# Antibody substitutions against a helix-turn-helix regulator

The target is a helix-turn-helix transcriptional regulator from Actinomycetes.

Target sequence: MKWNLRLVAAQRGIWRAIDLHRLLTERGMSVSTGKMSNLWSGTPNSLKLDELDIFCAVLDCRVDELLAPEPVTAARAGDSDAAGPELPRQEQ

Starting antibody Fv, with heavy chain (HC) and light chain (LC) each numbered sequentially: VH: DVQLVESGGGLVQPGGSRKLSCSASGFTIGDSTMHWVRQAPEKGLEWVAYISRGHGLKYYADTVKGRFTISRDDPKNTLFLQMTSLRSEDTAMYYCVRRNYPSINDLVNFWGQGTTLTVSS VL: DIVMTQATSSVPVTPGESVSISCRSSKSLLDFLPVEFLYWFLQRPGQSPQLLIYRVSDRASGVPDRFSGSGSGTAFTLTISRLEAEDVGVYYCMQETPDGITFGAGTKLELK

Backbone model:
């Protein structure tokens, strides 16, 4: 999974982690400065579904703008290609 | 149909104030990042300010910071540029500009026709 | 602010030719994100600017494929293949970063 947080935030005019952190906190996300830094500069190992809802609300985006599937290098049980189909690109 | 119609230009004296308006139709103004861009007579383009979609974060060019204020009225679907302490170098055509990313890889960009501000004694 | 330099102010052109327009930034646009917000606009005489290219190389909707963008870091190019008479006007590059939004001074294409 590719984590596009900084790109999506930049497209909304949010260039600094501190600005996004404040907006997330205002919307009810309890996240430490350290976790915020990892979300902003790194790739998280996991995300909670309720946190994804808050990201999408704050950034006014769909989840498929934040998370993009990457090709799996090995097929699982012979049908891994079916798990990552081409998604049509559409305007919102 | 998307339309952006700027108004409020005209002649103003140095040190004066003026408020430009941009009436938007065909989309909800708060769902797009909105800009003011100006062009002095026979000169190039200069970005002036923007207000971000949704939260309304505001950014200004150094040349106007402290003198100009961008704002929007979401119920009226209107963008504003409040200008104070006007100088002769603020003389320009002022464009209202929509920039929107409907998806991560796509951009919609639309410019109004502009309104002319002349700062002269 | 990042200075955008279009070294050539005017280029005489003939329909059917290929032409390239250069734009350089005073700072690498890759210093901010791995995606570069670099744009090309055309302003035809008496008209508002029109977006041609965004993100270095992506064509805006309705823009013919004779327009292409390339480059990275500090050096960017707009190429027009098989130029048409309606392609004359002033071409501007623009960048967007946390340091601000700035345009180049413009490159005018005019018929010979």
């Amino acid at each position: 999974m590719k984590w596009n947080l900084r790109l999506v935030a930049a497209q909304r005019g949010i260039w600094r982690a501190i600005d996004l952190h404040r907006l997330l906190t205002e919307r009810g996300m309890s996240v430490s400065t350290g976790k915020m830094s990892n979300l902003w500069s790194g790739t998280p190992n996991s995300l909670k579904l309720d946190e994804l809802d808050i990201f999408c609300a704050v950034l006014d985006c769909r989840v498929d703008e934040l998370l993009a599937p990457e090709p799996v290098t090995a097929a699982r049980a012979g049908d891994s290609d079916a798990a990552g189909p081409e998604l049509p690109r559409q305007e919102q | 149909d998307v339309q952006l119609v700027e108004s409020g230009g005209g002649l103003v004296q140095p040190g004066g104030s003026r408020k430009l308006s941009c009436s938007a139709s065909g989309f909800t103004i708060g769902d797009s990042t909105m800009h003011w861009v100006r062009q002095a007579p026979e000169k190039g383009l200069e970005w002036v300010a923007y207000i971000s979609r949704g939260h309304g974060l505001k950014y200004y060019a150094d040349t106007v910071k402290g003198r100009f204020t961008i704002s929007r009225d979401d119920p009226k679907n209107t963008l504003f540029l409040q200008m104070t302490s006007l100088r002769s170098e603020d003389t320009a055509m002022y464009y209202c500009v929509r920039r929107n990313y409907p998806s991560i890889n796509d951009l919609v960009n639309f410019w109004g026709q502009g309104t002319t501000l002349t700062v002269s004694s | 602010d990042i200075v955008m330099t279009q070294a050539t102010s005017s280029v005489p052109v003939t329909p059917g030719e290929s032409v390239s327009i250069s734009c350089r930034s005073s700072k690498s646009l890759l210093d901010f994100l791995p995606v570069e917000f670099l744009y090309w606009f055309l302003q035809r005489p008496g008209q508002s600017p029109q977006l041609l290219i965004y993100r270095v190389s992506d064509r805006a909707s309705g823009v013919p494929d004779r327009f292409s963008g390339s480059g990275s870091g500090t050096a960017f190019t707009l190429t027009i293949s098989r130029l048409e008479a309606e392609d004359v006007g002033v071409y501007y590059c623009m960048q967007e970063t946390p340091d601000g939004i700035t345009f180049g001074a413009g490159t005018k294409l005019e018929l010979k």

All structures are predicted, and the effect of each substitution is judged from the computed interface rather than measured.

1. What does HC S103N do to the starting design? The mutant performs about the same in silico, so the start remains the working design. Serine in this CDR-H3 position only grazes target R62 and E65, and asparagine only grazes target Q11 and E65. Neither small polar side chain makes a firm contact, which probably explains the tie.

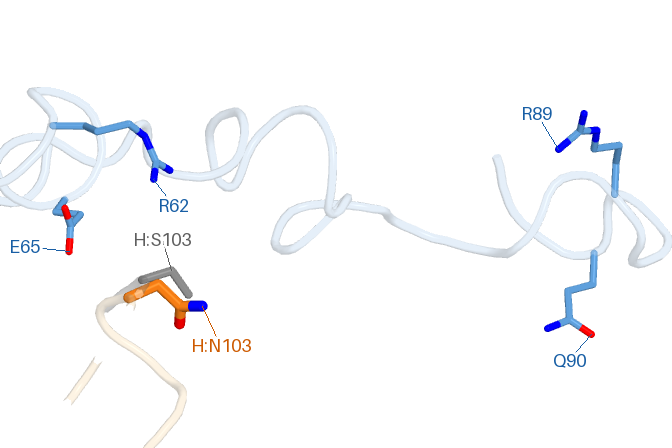
HC S103N near target R62 and E65, with the old side chain in gray, the new one in orange and target residues in blue. Only one of the repeated predictions is pictured each time, with dashes for its possible hydrogen bonds; some don't hold up in repeat predictions, and the text doesn't count them.

2. How does HC S52D + HC Y101A + LC L33M + LC T97R fare? It underperforms in silico and is dropped. HC D52 settles against target G13, and HC A101 still meets target Q11 while adding a backbone hydrogen bond to target R12. LC M33 keeps target R6 but lets go of target W15, and LC R97 loses the threonine's faint touch on that ring. Reduced packing at HC 101 or LC 33 may outweigh the new contacts, though neither substitution is tested alone.

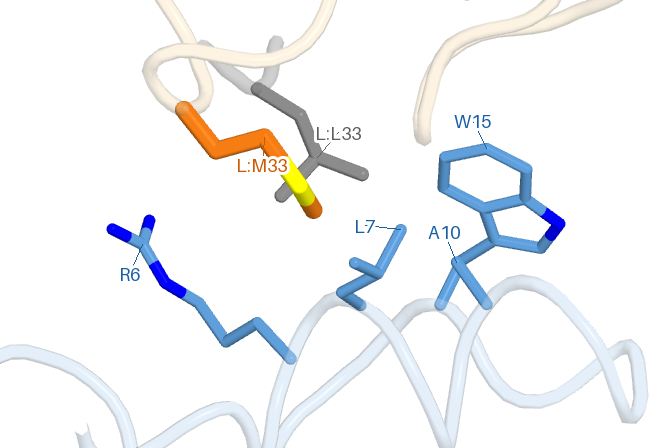
LC L33M beside target R6, L7, A10 and W15.

3. What comes of HC T33V + HC R53K + LC T97S? This mutant outperforms the start in silico and becomes the working design. In CDR-H1, valine rests against target R12, which threonine only brushes. In CDR-H2, lysine keeps the salt bridge to target D60, and its backbone now hydrogen-bonds to that of target R12. LC 97 stays at the fringe of target W15. A small nonpolar group plausibly suits the hydrocarbon stretch of the target's arginine, but the credit belongs to the set.

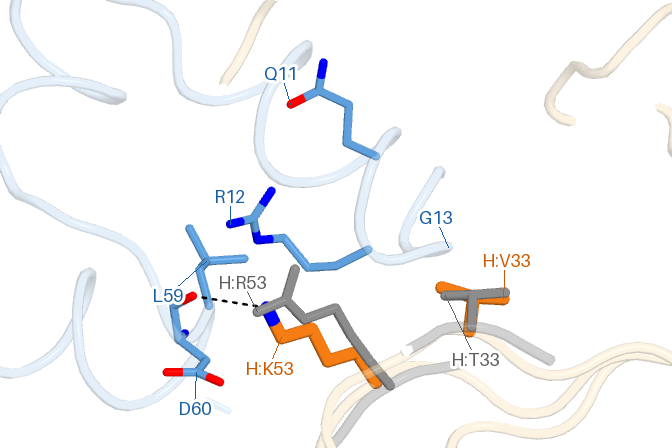
HC R53K and HC T33V with target Q11, R12, G13 and D60.

4. Where does HC D31S + HC Y101N + LC E96Q + LC P98L land? It underperforms in silico by a wide margin and is discarded. HC S31 removes a negative charge near target D60, HC N101 adds a backbone hydrogen bond to target R12, and both LC residues stay on target W15, with the leucine also reaching target R16. Meanwhile HC K53 loses its packing and backbone bond with target R12. That loss, the missing aromatic ring or a CDR-L3 loosened without its proline could each contribute.

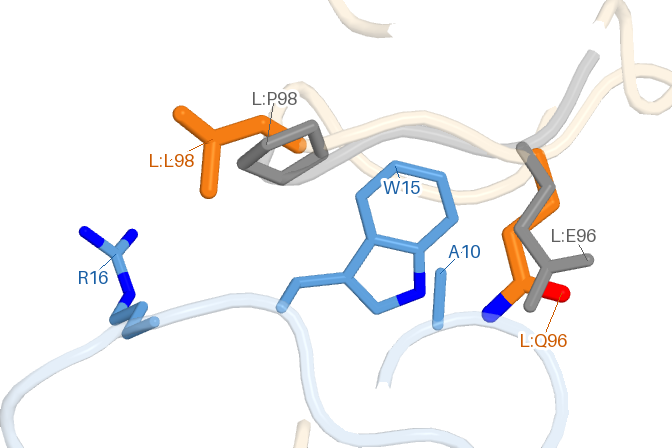
LC P98L and LC E96Q near target A10, W15 and R16.

5. What happens with HC Y101W alone? Tryptophan outperforms tyrosine in silico and joins the working design. Both rings lie against target Q11, on a helix, and the broader indole probably covers the glutamine more fully. The gain comes even though HC K53 loses its backbone bond to target R12 and HC H55 its packing against target V58.

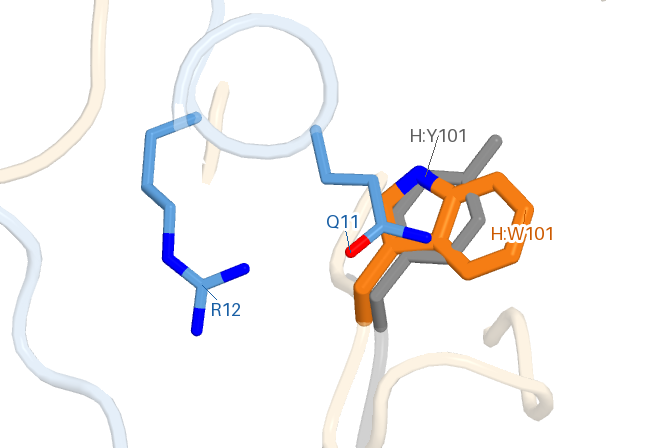
HC Y101W beside target Q11 and R12.

6. Does HC I29V + HC S103T + HC D106T make a difference? The result is about level in silico, and the working design stands. HC 29 and HC 106 have no lasting contact with the target before or after. HC T103 skims target E65 much as serine does, so the interface has little to respond to.

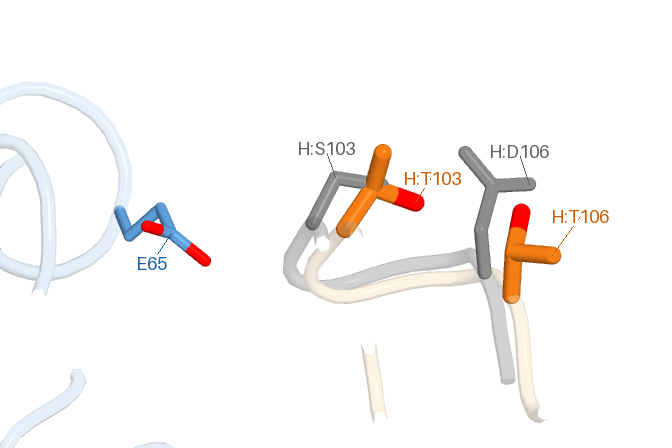
HC S103T and HC D106T with target E65.

7. How does HC V33W compare? It underperforms heavily in silico, so valine stays. Tryptophan still lies against target R12, but HC K53 stops packing there and HC L57 comes off target D19. A new backbone hydrogen bond from HC P102 to target R62 does not make up the difference. The likely reading is that this site has little room, and a bulky ring displaces the neighboring CDR-H2.

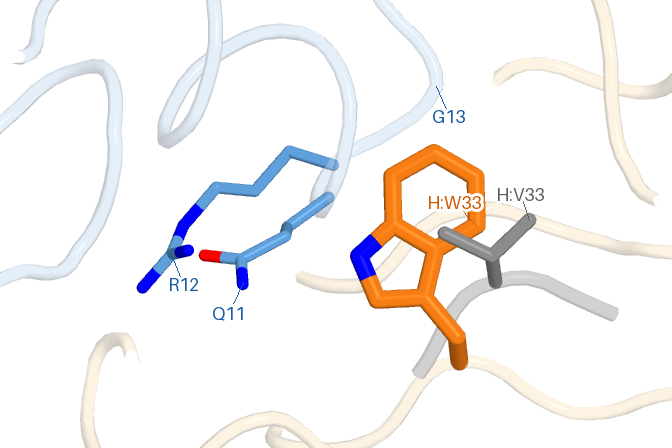
HC V33W next to target Q11, R12 and G13.

8. What is the effect of LC E96F? The mutant underperforms in silico and is set aside. Phenylalanine touches target W15 just as glutamate does, and the heavy chain even gains contacts with target R12, I14 and V58. The contacts therefore leave the decline unexplained. An aromatic neighbor for a tryptophan does not guarantee tighter predicted binding.

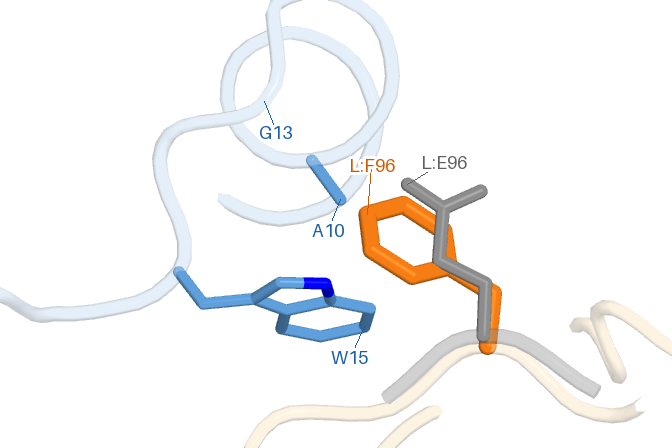
LC E96F with target A10, G13 and W15.

9. What about HC K58T + LC P34G + LC D58T + LC E96A? In silico it underperforms the working design, which is kept. The first three positions make no steady target contact in either form. LC A96 still meets target W15, and HC Y50 gains a hydrogen bond to that residue, so the contacts offer no clear cause. Losing LC E96 is a suspect given the previous mutant, as is the flexibility that glycine brings to CDR-L1.

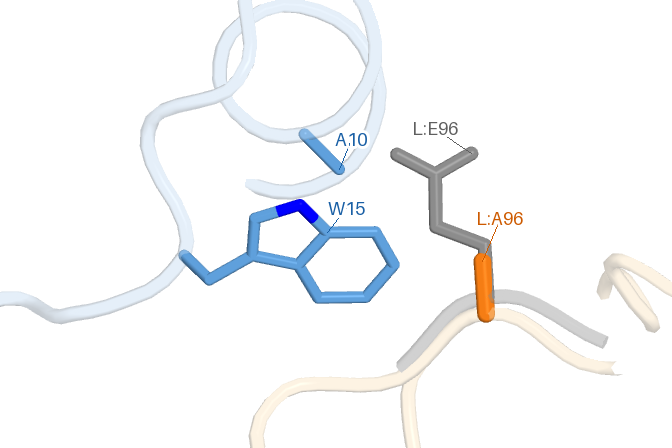
LC E96A near target A10 and W15.

10. How does the design respond to HC K53G + HC Y59N + HC W101Y + LC S97V? It underperforms in silico, and none of these is retained. HC G53 gives up the salt bridge to target D60 and the packing against target R12, while HC N59 loses the tyrosine's hydrogen bond to target D19. HC Y101 undoes an earlier gain at target Q11, and LC 97 remains marginal. Leaving both target aspartates without these partners probably adds to the cost.

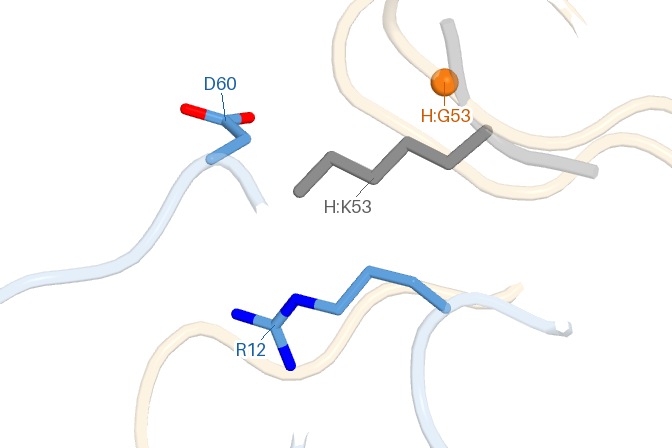
HC K53G with target R12 and D60.

11. Does LC L30G change anything? The mutant roughly ties in silico and is not carried forward. Neither leucine nor glycine holds a contact with the target here. Elsewhere LC L33 slips off target W15 while CDR-H2 gains contacts with target R12, G13 and V58, shifts that either cancel or matter little.

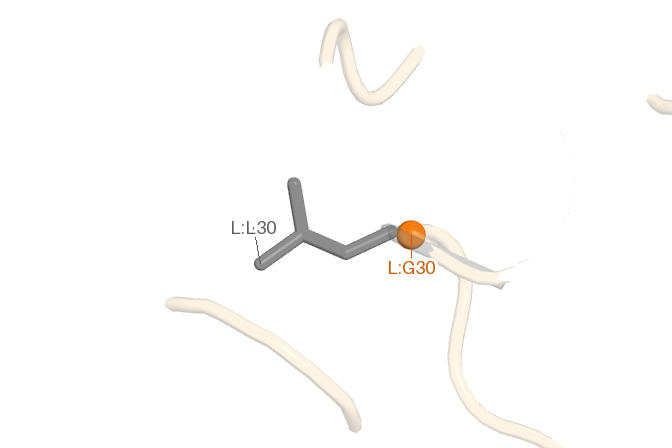
LC L30G, with no target residue close enough to draw.

12. What follows from HC Y50V + HC S52R + LC P98S? This combination underperforms in silico and is dropped. HC V50 touches target W15 but lacks the tyrosine's packing and hydrogen bond at target G13. HC R52 reaches target I14 and bonds to the backbones of target R12 and V58, and LC S98 stays on target W15. However, HC H55 leaves target L23 and LC L33 leaves target W15. Fitting in the long arginine may disturb nonpolar packing that its hydrogen bonds cannot replace.

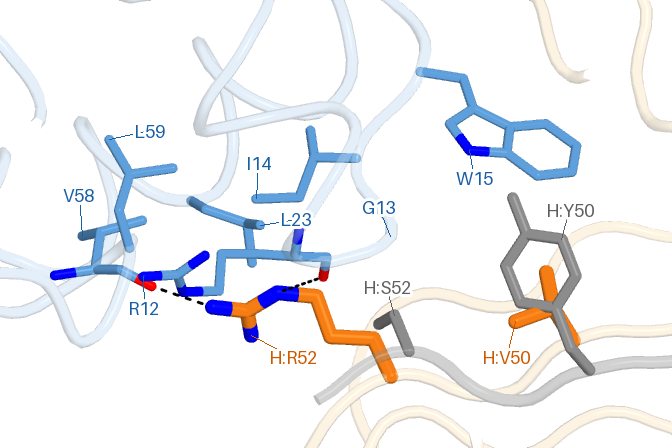
HC S52R and HC Y50V among target R12, G13, I14, W15 and V58.

13. How does HC S52R + HC L57D + HC S103T turn out? It too underperforms in silico, leaving the working design unchanged. HC R52 spreads across target R12, G13 and I14. HC D57 trades leucine's packing against target D19 and L23 for a salt bridge to target R22, and HC Y59 loses its bond to target D19. HC T103 remains peripheral. Crowding at HC 52, or loss of the nonpolar cover on target L23, could be responsible.

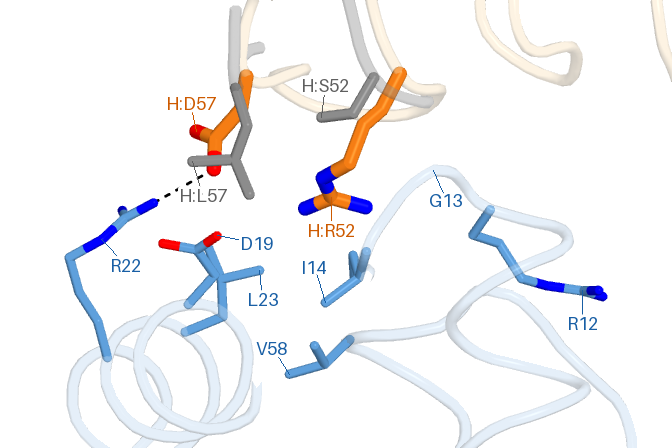
HC S52R and HC L57D with target R12, G13, I14, D19, R22 and L23.

14. What does HC I29V + HC G30R + HC G54L + HC R99I yield? The mutant outperforms in silico, and all four substitutions enter the working design. Only HC L54 touches the target, lying against target D60 where glycine offers no side chain. Its neighbors also engage: HC S52 meets target G13, HC K53 regains its backbone bond to target R12, and HC H55 returns to target V58. A better-seated CDR-H2 is a plausible cause, although the other substitutions may act indirectly.

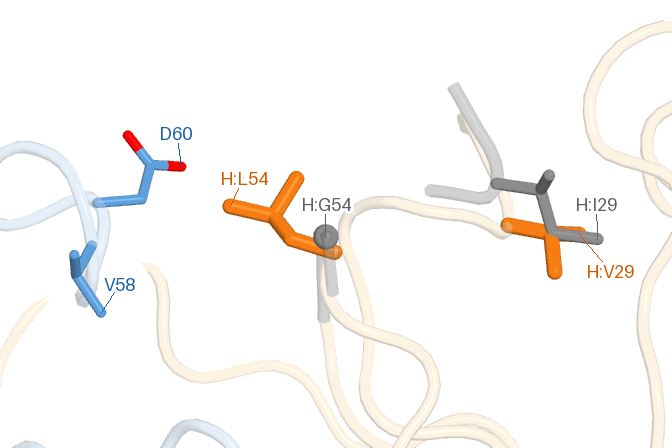
HC G54L and HC I29V, shown with target V58 and D60.

15. Where does HC Y50G + HC S52A + LC F32D leave things? It comes out about even in silico and is not adopted. HC G50 loses the tyrosine's contacts with target G13, but HC Y59 appears to fill in, leaving target D19 to bond with the G13 backbone and touch target W15. HC A52 keeps serine's contact with target G13. LC D32 retains the hydrogen bond to target R6, which uses the binder's backbone and so need not depend on phenylalanine.

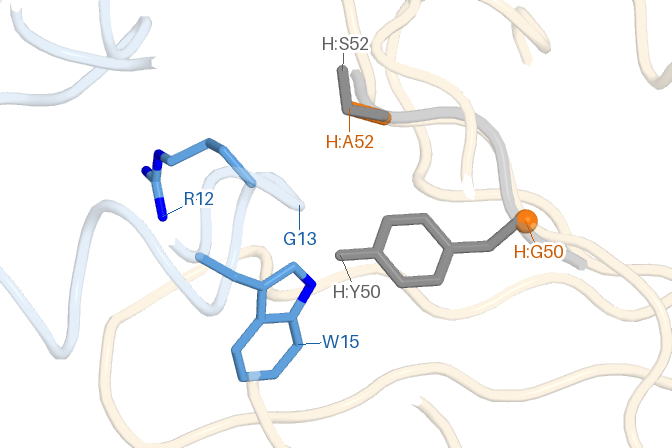
HC S52A and HC Y50G near target R12, G13 and W15.

The best design overall is mutant 14, which far outperforms the start in silico and has a confidently predicted interface. It carries HC I29V + HC G30R + HC T33V + HC R53K + HC G54L + HC R99I + HC Y101W + LC T97S.

Final sequence: VH: DVQLVESGGGLVQPGGSRKLSCSASGFTVRDSVMHWVRQAPEKGLEWVAYISKLHGLKYYADTVKGRFTISRDDPKNTLFLQMTSLRSEDTAMYYCVRINWPSINDLVNFWGQGTTLTVSS VL: DIVMTQATSSVPVTPGESVSISCRSSKSLLDFLPVEFLYWFLQRPGQSPQLLIYRVSDRASGVPDRFSGSGSGTAFTLTISRLEAEDVGVYYCMQESPDGITFGAGTKLELK

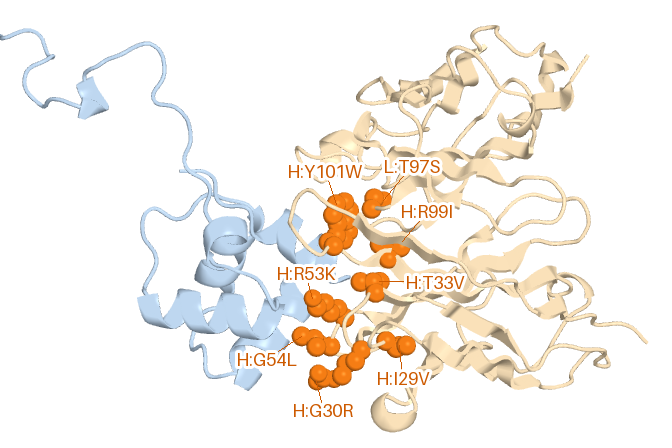
The whole final complex, with the target in pale blue, the binder in pale orange and side chains that differ from the start as orange spheres.

What does this target want from a binder? The predictions favor nonpolar and aromatic cover along its helix from R6 to R12. HC I104, LC L33, LC V35 and LC F37 gather around target L7, HC W101 lies on target Q11, and HC V33 rests on target R12. Size has to match the site: tryptophan at HC 101 is the only gain traced to a single substitution, whereas HC 33 favors a compact side chain.

In CDR-H2, the favored arrangement has lysine at HC 53 and leucine at HC 54 against target D60, with HC H55 on target L23 and V58, HC L57 and HC Y59 at target D19, and a small residue at HC 52 beside target G13. Around target W15, it keeps LC L33, LC F37, LC E96 and LC P98. Most of these preferences rest on combined substitutions or on contacts alone.

The predictions argue against bulk at HC 33 and against replacing LC E96. Less directly, they disfavor charged residues at HC 52, small ones at HC 101 and loss of the salt bridge to target D60. Conservative changes at HC 103 achieve little, and a new hydrogen bond or salt bridge is no assurance of better predicted binding, especially when existing packing is lost along the way.